# Side-chain choices in a minibinder for HU beta

The target was the beta subunit of the bacterial nucleoid protein HU.

Target sequence: MNKNELIEAIAEKTNFSKAQAGRTVTALTETITEVLQKGDSISLPGFGTFEVRERSERTGRNPKTGENLTIKAAKVPAFKPGATLKAAVNEKA

Starting binder sequence: HESEKERIRREAAELERRMRALLRRTDPKSDAYAIRSLMMSIYGQQLKKEDPDMLRRAKEYLDDAEAQ

In silico complex, binder last:
Amino acid sequence: MNKNELIEAIAEKTNFSKAQAGRTVTALTETITEVLQKGDSISLPGFGTFEVRERSERTGRNPKTGENLTIKAAKVPAFKPGATLKAAVNEKA
Amino acid sequence: HESEKERIRREAAELERRMRALLRRTDPKSDAYAIRSLMMSIYGQQLKKEDPDMLRRAKEYLDDAEAQ
């Protein structure tokens, strides 16, 4: 399912117009992005938490040459599923 | 005179009242209610941080949702 298909599904379920459903999805994703850009986390009740994790700088190896290389520190966006979502995935078969 | 933070708090409180009013006029069994309740929960968390960017986003969402 892609973004446009998600928007159409939401519009159908809610009886929103496609335009309104699209704006709602955009508000959601842009709000989450901005929160994570500021280094904060955001919790969606009954679903899970979006957060930023930090990966430390470390030494790795080039698998082709065997030479050491530096793997730069980075911030990685992540999703921590909540208990309700985890249960739903295993029980709704 | 009202500080920037006091203004943000006052405007955040107004936006929270608007979100509750929107939910009160939405059928609680509908999927529209589920979406609006989720957005209220998200912006409620963010408005407590006194962030003017989140204030603007919450206002934009509410202006649009209320126009339906």

All structures and binding outcomes described here came from computation, not from measurement.

## Candidate 1

Ala32→Lys/Met54→Tyr/Gln68→Ser ranked far worse than the starting binder, which remained the working design. Originally, Ala32 in the binder's second helix had rested against target Phe16, Met54 in its third helix against target Glu34 and Val35, and its terminal Gln68 had hydrogen-bonded to target Gln20. The candidate could not be placed reliably on the target, so its own contacts were unknown.

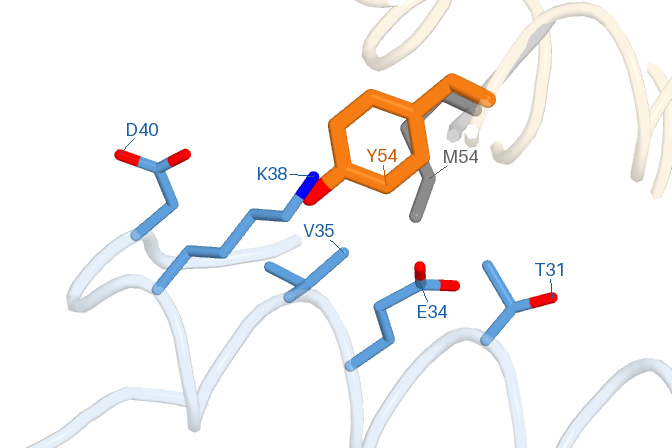
Met54→Tyr with target Glu34, Val35 and Lys38, showing the old side chain in gray, the new one in orange and target residues in blue. Each close-up shows one of several predicted models, with close polar atoms joined by dashes; the text counts only contacts that most of the models share.

## Candidate 2

With Ala32→Lys/Tyr43→Phe/Met54→Tyr, predicted binding was greatly reduced. Tyr43, in the binder's second helix, had lain against target Thr31 and hydrogen-bonded to it. Phenylalanine keeps the ring but lacks the hydroxyl needed for that bond. With no dependable model of the complex, the cost of this loss could not be judged.

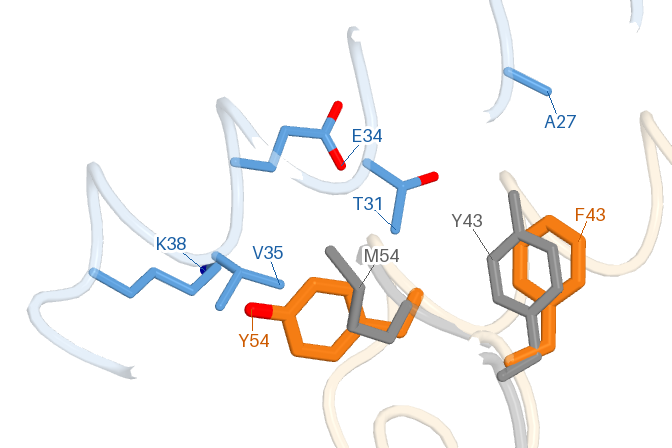
Met54→Tyr and Tyr43→Phe with target Thr31, Glu34 and Val35.

## Candidate 3

Ala32→Lys/Tyr43→Phe/Gln68→Ser scored far below the working design. Binder Met54 was left intact, so replacing it could not explain every setback so far. Serine can hydrogen-bond, as glutamine did with target Gln20, but has a shorter reach; the model was too uncertain to show whether it reached.

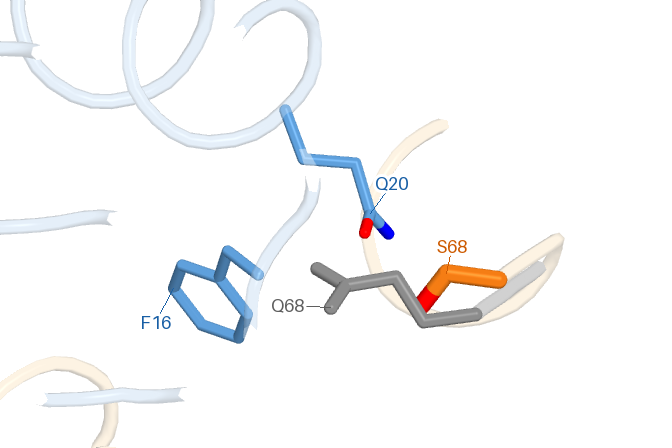
Gln68→Ser with target Phe16 and Gln20.

## Candidate 4

Tyr43→Phe/Met54→Tyr/Gln68→Ser also ranked far worse, with no settled binding arrangement. This candidate kept binder Ala32, so the lysine was not a universal explanation either. Its substitutions altered side chains that had met target Thr31, Glu34, Val35 and Gln20, and their effects could not be separated.

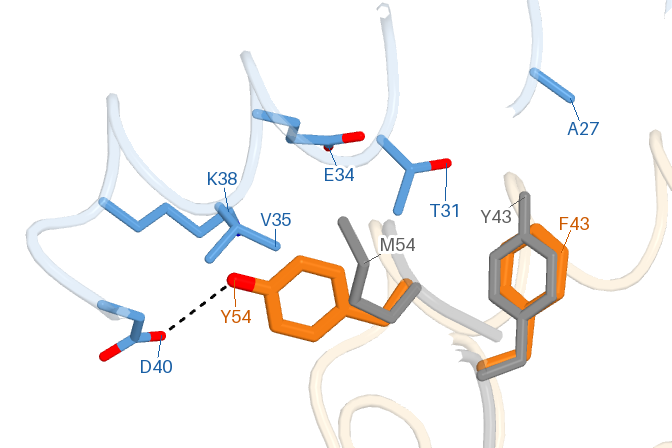
Met54→Tyr and Tyr43→Phe with target Thr31, Val35 and Lys38.

## Candidate 5

The pair Ala32→Lys/Met54→Tyr sharply reduced predicted binding. Both substitutions added bulk where the binder already touched the target: a long, charged chain beside target Phe16 and a rigid ring beside target Glu34 and Val35. Crowding was conceivable, but no trustworthy structure emerged to show it.

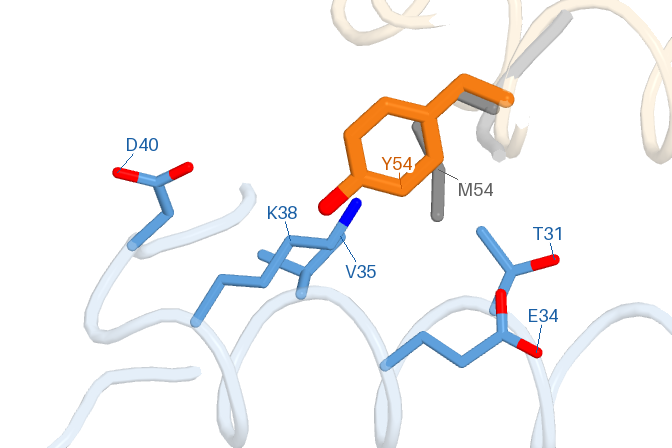
Met54→Tyr with target Glu34, Val35 and Asp40.

## Candidate 6

Ala32→Lys/Tyr43→Phe scored far below the working design, and its position on the target was again unresolved. It put a charge where a small methyl group had met the ring of target Phe16, and removed the hydroxyl that had bonded to target Thr31. Either could have contributed.

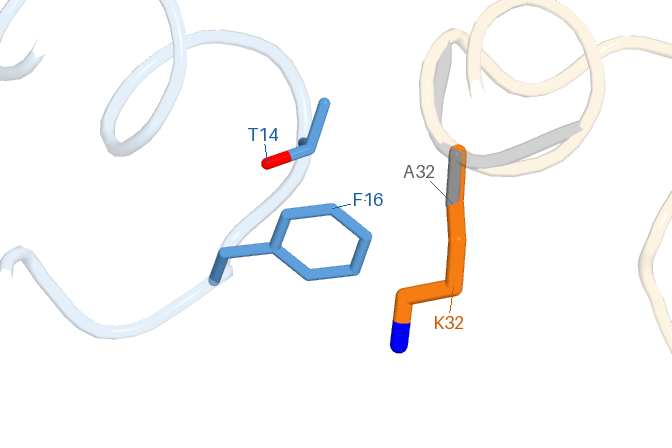
Ala32→Lys with target Thr14 and Phe16.

## Candidate 7

For Gln46→Glu/Asp64→Glu, predicted binding fell steeply. Gln46, in the binder's second helix, had contacted target Val35, a hydrophobic neighbour that offers nothing to offset a charge. Asp64, in the third helix, had formed a salt bridge with target Arg23 and a hydrogen bond with target Gln20; glutamate kept its charge but lengthened the chain. No reliable complex was obtained to tell these effects apart.

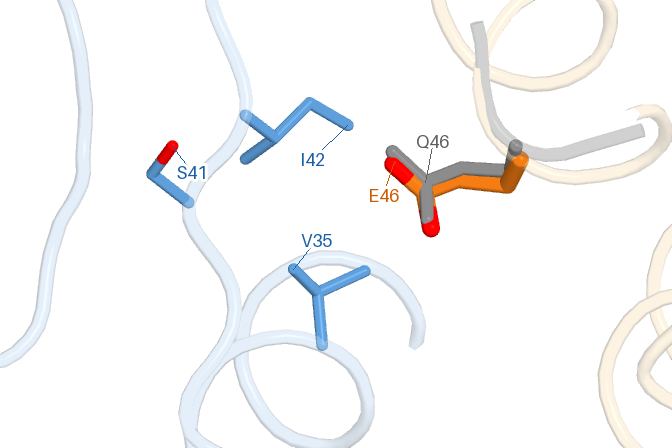
Gln46→Glu with target Val35, Ser41 and Ile42.

## Candidate 8

Met39→His/Asp53→Glu ranked far worse and gave no credible placement. Met39, in the binder's second helix, had nestled against target Ala27 and Leu28, a nonpolar patch that probably suited flexible methionine better than a polar ring. Binder Asp53 had paired with target Lys38 while sitting near the like-charged target Glu34, so a longer acid might have upset that balance.

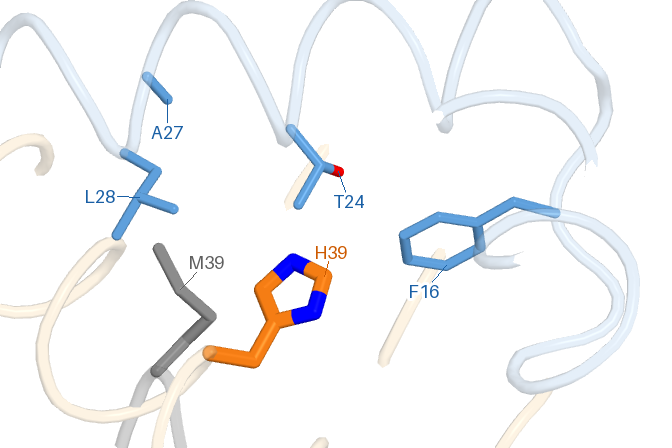
Met39→His with target Thr24, Ala27 and Leu28.

## Candidate 9

Ala32→Lys/Met54→Tyr/Glu60→Ala left predicted binding far below that of the working design. Glu60, in the binder's third helix, had made no lasting contact with the target. Replacing it with helix-favoring alanine did not rescue the pair from candidate 5, and the complex stayed uncertain.

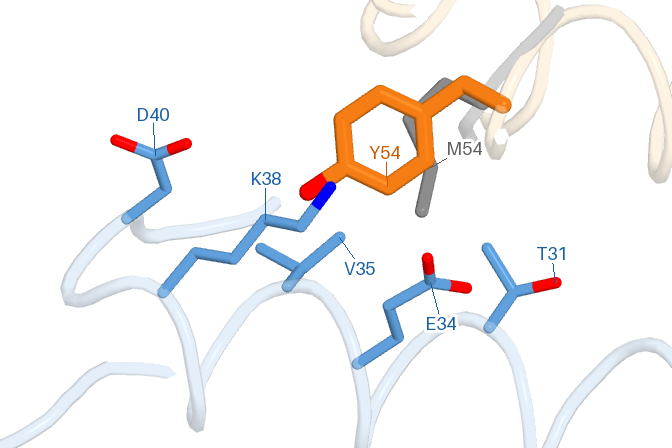
Met54→Tyr with target Thr31, Glu34 and Val35.

## Candidate 10

Ala32→Leu/Tyr43→Phe/Arg57→Gly scored far lower, without a convincing bound structure. Arg57, in the binder's third helix, had lain across target Thr31 and formed salt bridges with target Glu30 and Glu34. Glycine can do neither and tends to destabilize helices. That was a plausible cause, although the accompanying changes prevented any verdict on it, or on leucine beside target Phe16.

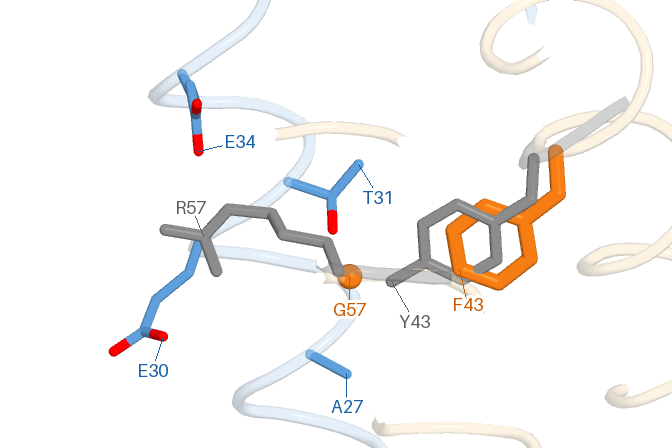
Arg57→Gly and Tyr43→Phe, overlaid on the earlier design's pose, with target Glu30, Thr31 and Glu34.

## Candidate 11

Tyr43→Phe/Gln46→Val/Met54→Tyr ranked far better and became the working design, carrying all three substitutions forward. Binder Tyr54 kept methionine's contacts with target Glu34 and Val35 and extended to target Lys38, whose long hydrocarbon stem can suit an aromatic ring. Binder Phe43 lost the hydrogen bond and only grazed target Thr31, while binder Val46 lightly brushed target Thr31, Val35 and Ile42.

Elsewhere, binder Met39 gained contact with target Thr24, and binder Ile42 with target Leu28. The salt bridge from binder Asp31 to target Lys13 disappeared, and binder Ser41 loosened from target Pro45.

Phe43 and Tyr54 had both appeared in candidate 4, which hinted that nonpolar valine helped them fit. However, that candidate also carried Ser68, so valine's contribution was not isolated.

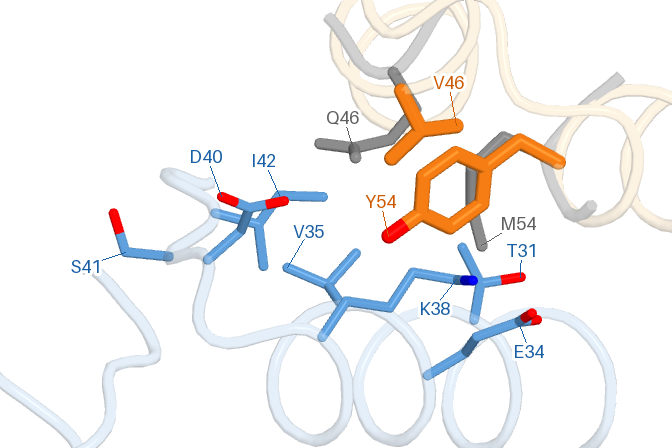
Met54→Tyr and Gln46→Val with target Glu34, Val35, Lys38 and Ile42.

## Candidate 12

Ser41→Asp/Arg57→Lys/Asp64→Glu scored far below the new working design. Binder Lys57 preserved the salt bridges to target Glu30 and Glu34 but lost arginine's contact with target Thr31. Binder Glu64 still paired with target Arg23, and binder Asp41 pressed closer to target Pro45 than serine had. Placing a charge against proline may have been costly, but the largely preserved contacts did not explain so large a drop.

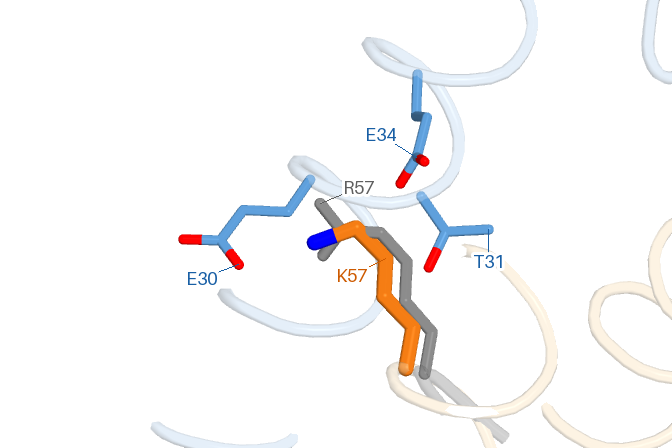
Arg57→Lys with target Glu30, Thr31 and Glu34.

## Candidate 13

Predicted binding was much reduced by Asp51→Asn/Asp53→Glu. Asp51, in the loop between the binder's second and third helices, had shared target Lys38 with Asp53, each forming a salt bridge. Neutral Asn51 made only slight contact, and Glu53 lost its bridge while remaining near target Glu34. Apparently the attraction had gone while the repulsion stayed. Binder Arg57 also lost touch with target Thr31, and a restored bridge from binder Asp31 to target Lys13 did not compensate.

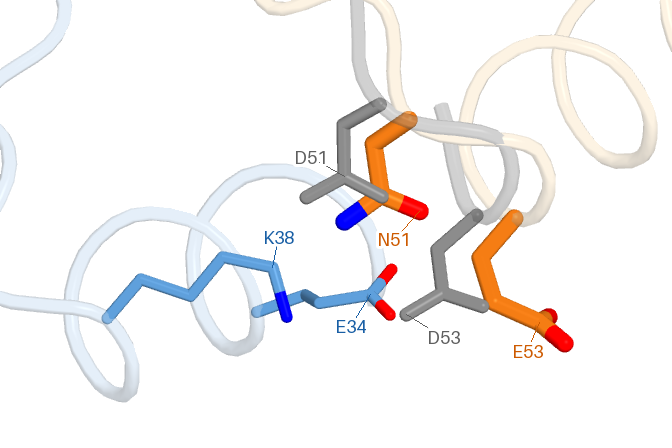
Asp53→Glu and Asp51→Asn with target Glu34 and Lys38.

## Candidate 14

Ile42→Thr/Asp53→Glu/Gln68→Trp ranked far worse than the working design. Ile42, in the binder's second helix, had sat against target Leu28, Ile42 and Leu44. Smaller, more polar threonine gave up target Leu44 and touched target Thr31 instead. Binder Glu53 again failed to bridge to target Lys38. These losses presumably outweighed the new contacts of binder Trp68 with target Phe16 and binder Tyr61 with target Thr24.

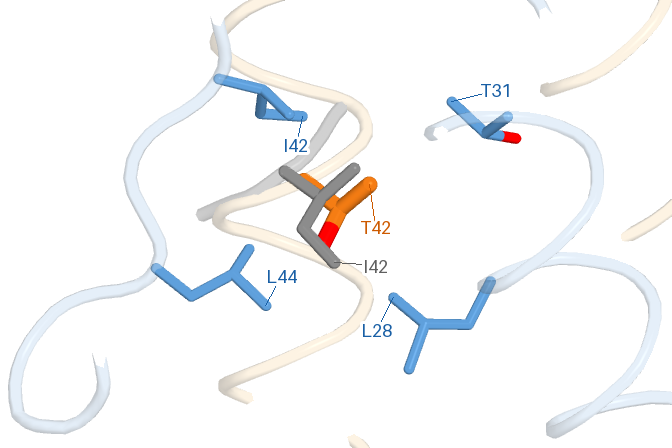
Ile42→Thr with target Leu28, Thr31, Ile42 and Leu44.

## Candidate 15

Ile42→Met/Lys49→Val/Asp64→Glu scored below the working design. Like threonine, binder Met42 exchanged target Leu44 for Thr31, suggesting that isoleucine's shape mattered as well as its hydrophobicity. Binder Val49 could not replace lysine's salt bridge to target Asp40 and made no stable contact, whereas binder Glu64 retained target Arg23. Either loss could have accounted for the decline, which came despite a new hydrogen bond from binder Tyr61 to target Thr24.

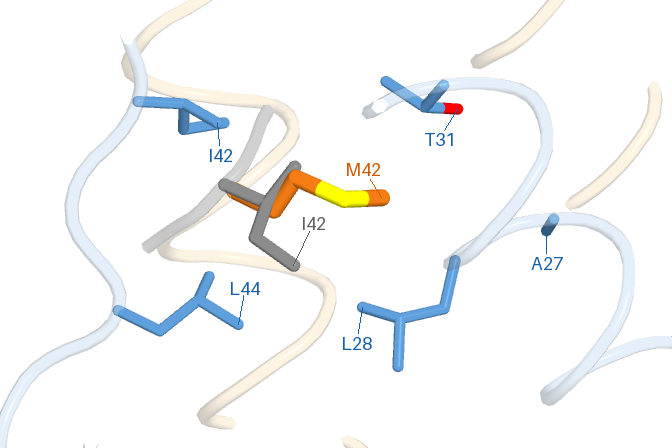
Ile42→Met with target Leu28, Thr31, Ile42 and Leu44.

## Candidate 16

With Met39→Gln/Arg57→Ser, predicted binding dropped heavily. Glutamine brought a polar amide to where binder Met39 had covered target Thr24, Ala27 and Leu28. Serine had neither the length nor the charge to link target Glu30 and Glu34. Both changes looked unfavorable chemically, but the complex was too poorly defined to apportion the loss.

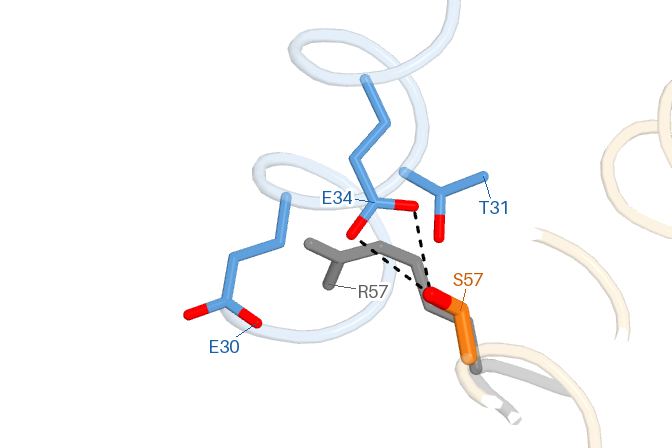
Arg57→Ser with target Glu30, Thr31 and Glu34.

## Candidate 17

Ala32→Lys/Leu38→Asn ranked far worse. Binder Lys32 still touched target Phe16, but binder Arg36, one helical turn away, no longer did, and binder Ile35 gained contact with target Thr14. Further along the same binder helix, Leu38 had leaned on target Leu44, a contact that polar asparagine did not keep. Disturbance of either hydrophobic patch could have been responsible.

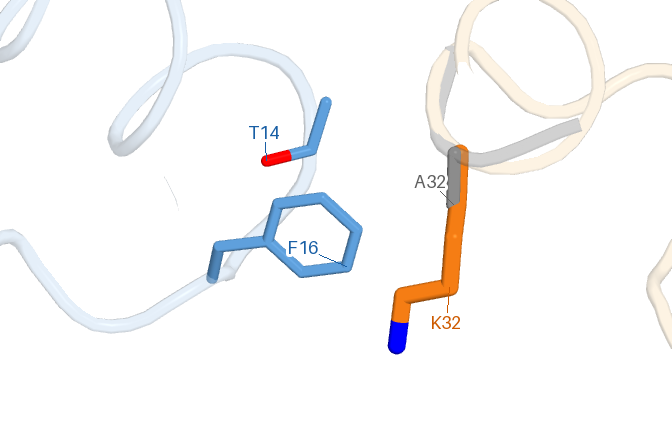
Ala32→Lys with target Thr14 and Phe16.

## Candidate 18

Leu38→Ala/Val46→Gln scored far below the working design and yielded no reliable complex. Alanine was probably too short to reach target Leu44, while glutamine restored the original polar side chain near target Val35. The result was consistent with a need for Leu38, Val46 or both in the binder.

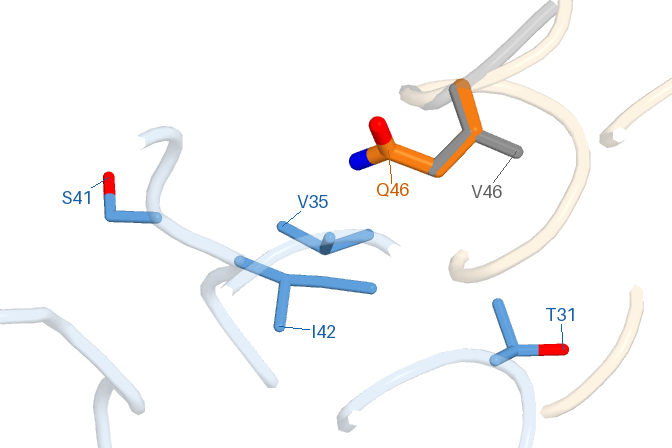
Val46→Gln with target Thr31, Val35 and Ile42.

## Candidate 19

Leu62→Val/Gln68→Ser improved predicted binding, and both substitutions entered the working design. In the previous working design, binder Gln68 had touched target Gln20 without hydrogen-bonding to it; Ser68 kept the contact and formed the bond. Position 62, in the binder's third helix, had no persistent target contact as either leucine or valine. The hydrogen bond offered the more direct explanation, although an indirect effect of valine could not be excluded.

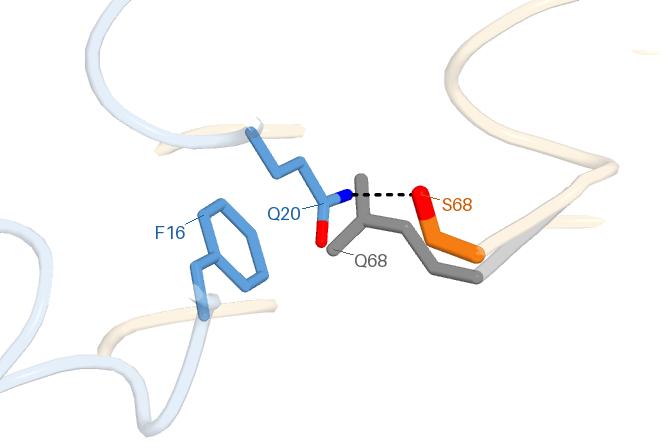
Gln68→Ser with target Phe16 and Gln20.

## The final design

Candidate 19 was the best overall, ranking far better than the starting binder and having a confidently predicted interface. It carried Tyr43→Phe/Gln46→Val/Met54→Tyr/Leu62→Val/Gln68→Ser. Three of these substitutions had together scored far below the start in candidate 4, so their value evidently depended on the surrounding sequence.

Final binder sequence: HESEKERIRREAAELERRMRALLRRTDPKSDAYAIRSLMMSIFGQVLKKEDPDYLRRAKEYVDDAEAS

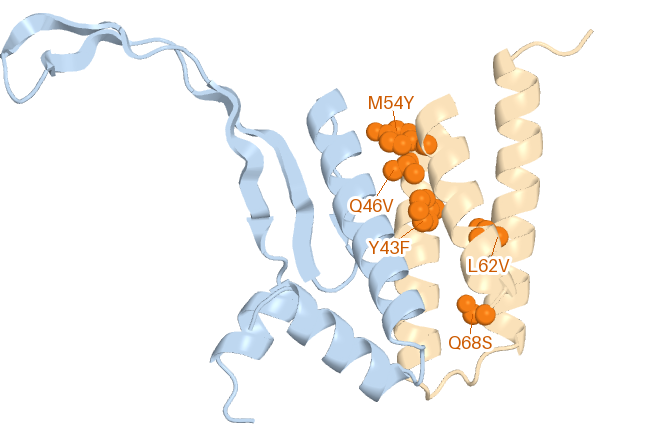
The whole final complex, with the target in pale blue, the binder in pale orange and the side chains that differ from the start as orange spheres.

## What the predictions favored for this target

Along the binder's second helix, the predictions favored nonpolar side chains: Leu38 against target Leu44, branched Ile42 against target Ile42 and Leu44, and flexible Met39 over target Thr24, Ala27 and Leu28. Binder Ala32, Ile35 and Arg36 gathered around target Phe16, and binder Gln45 hydrogen-bonded to the backbone of target Ser43. Binder Tyr54 covered target Glu34, Val35 and Lys38. It was favored alongside Phe43 and Val46, although neither held a firm target contact in the final model.

Around these contacts, the preferred designs matched the target's charges. Binder Lys49 met target Asp40, the short acids Asp51 and Asp53 met target Lys38, Arg57 spanned target Glu30 and Glu34, and Asp64 met target Arg23. At the binder's end, a small hydroxyl on Ser68 suited target Gln20.

The predictions disfavored candidates with polar residues at binder positions 38, 39 or 42, a larger side chain at 32, glutamate at 53, or any tested replacement of Arg57. They also went against those that removed the charge at 49 or 51. Because substitutions always came in groups, these preferences were inferences about combinations, and new contacts elsewhere were no guarantee against the loss of a well-matched hydrophobic contact or salt bridge.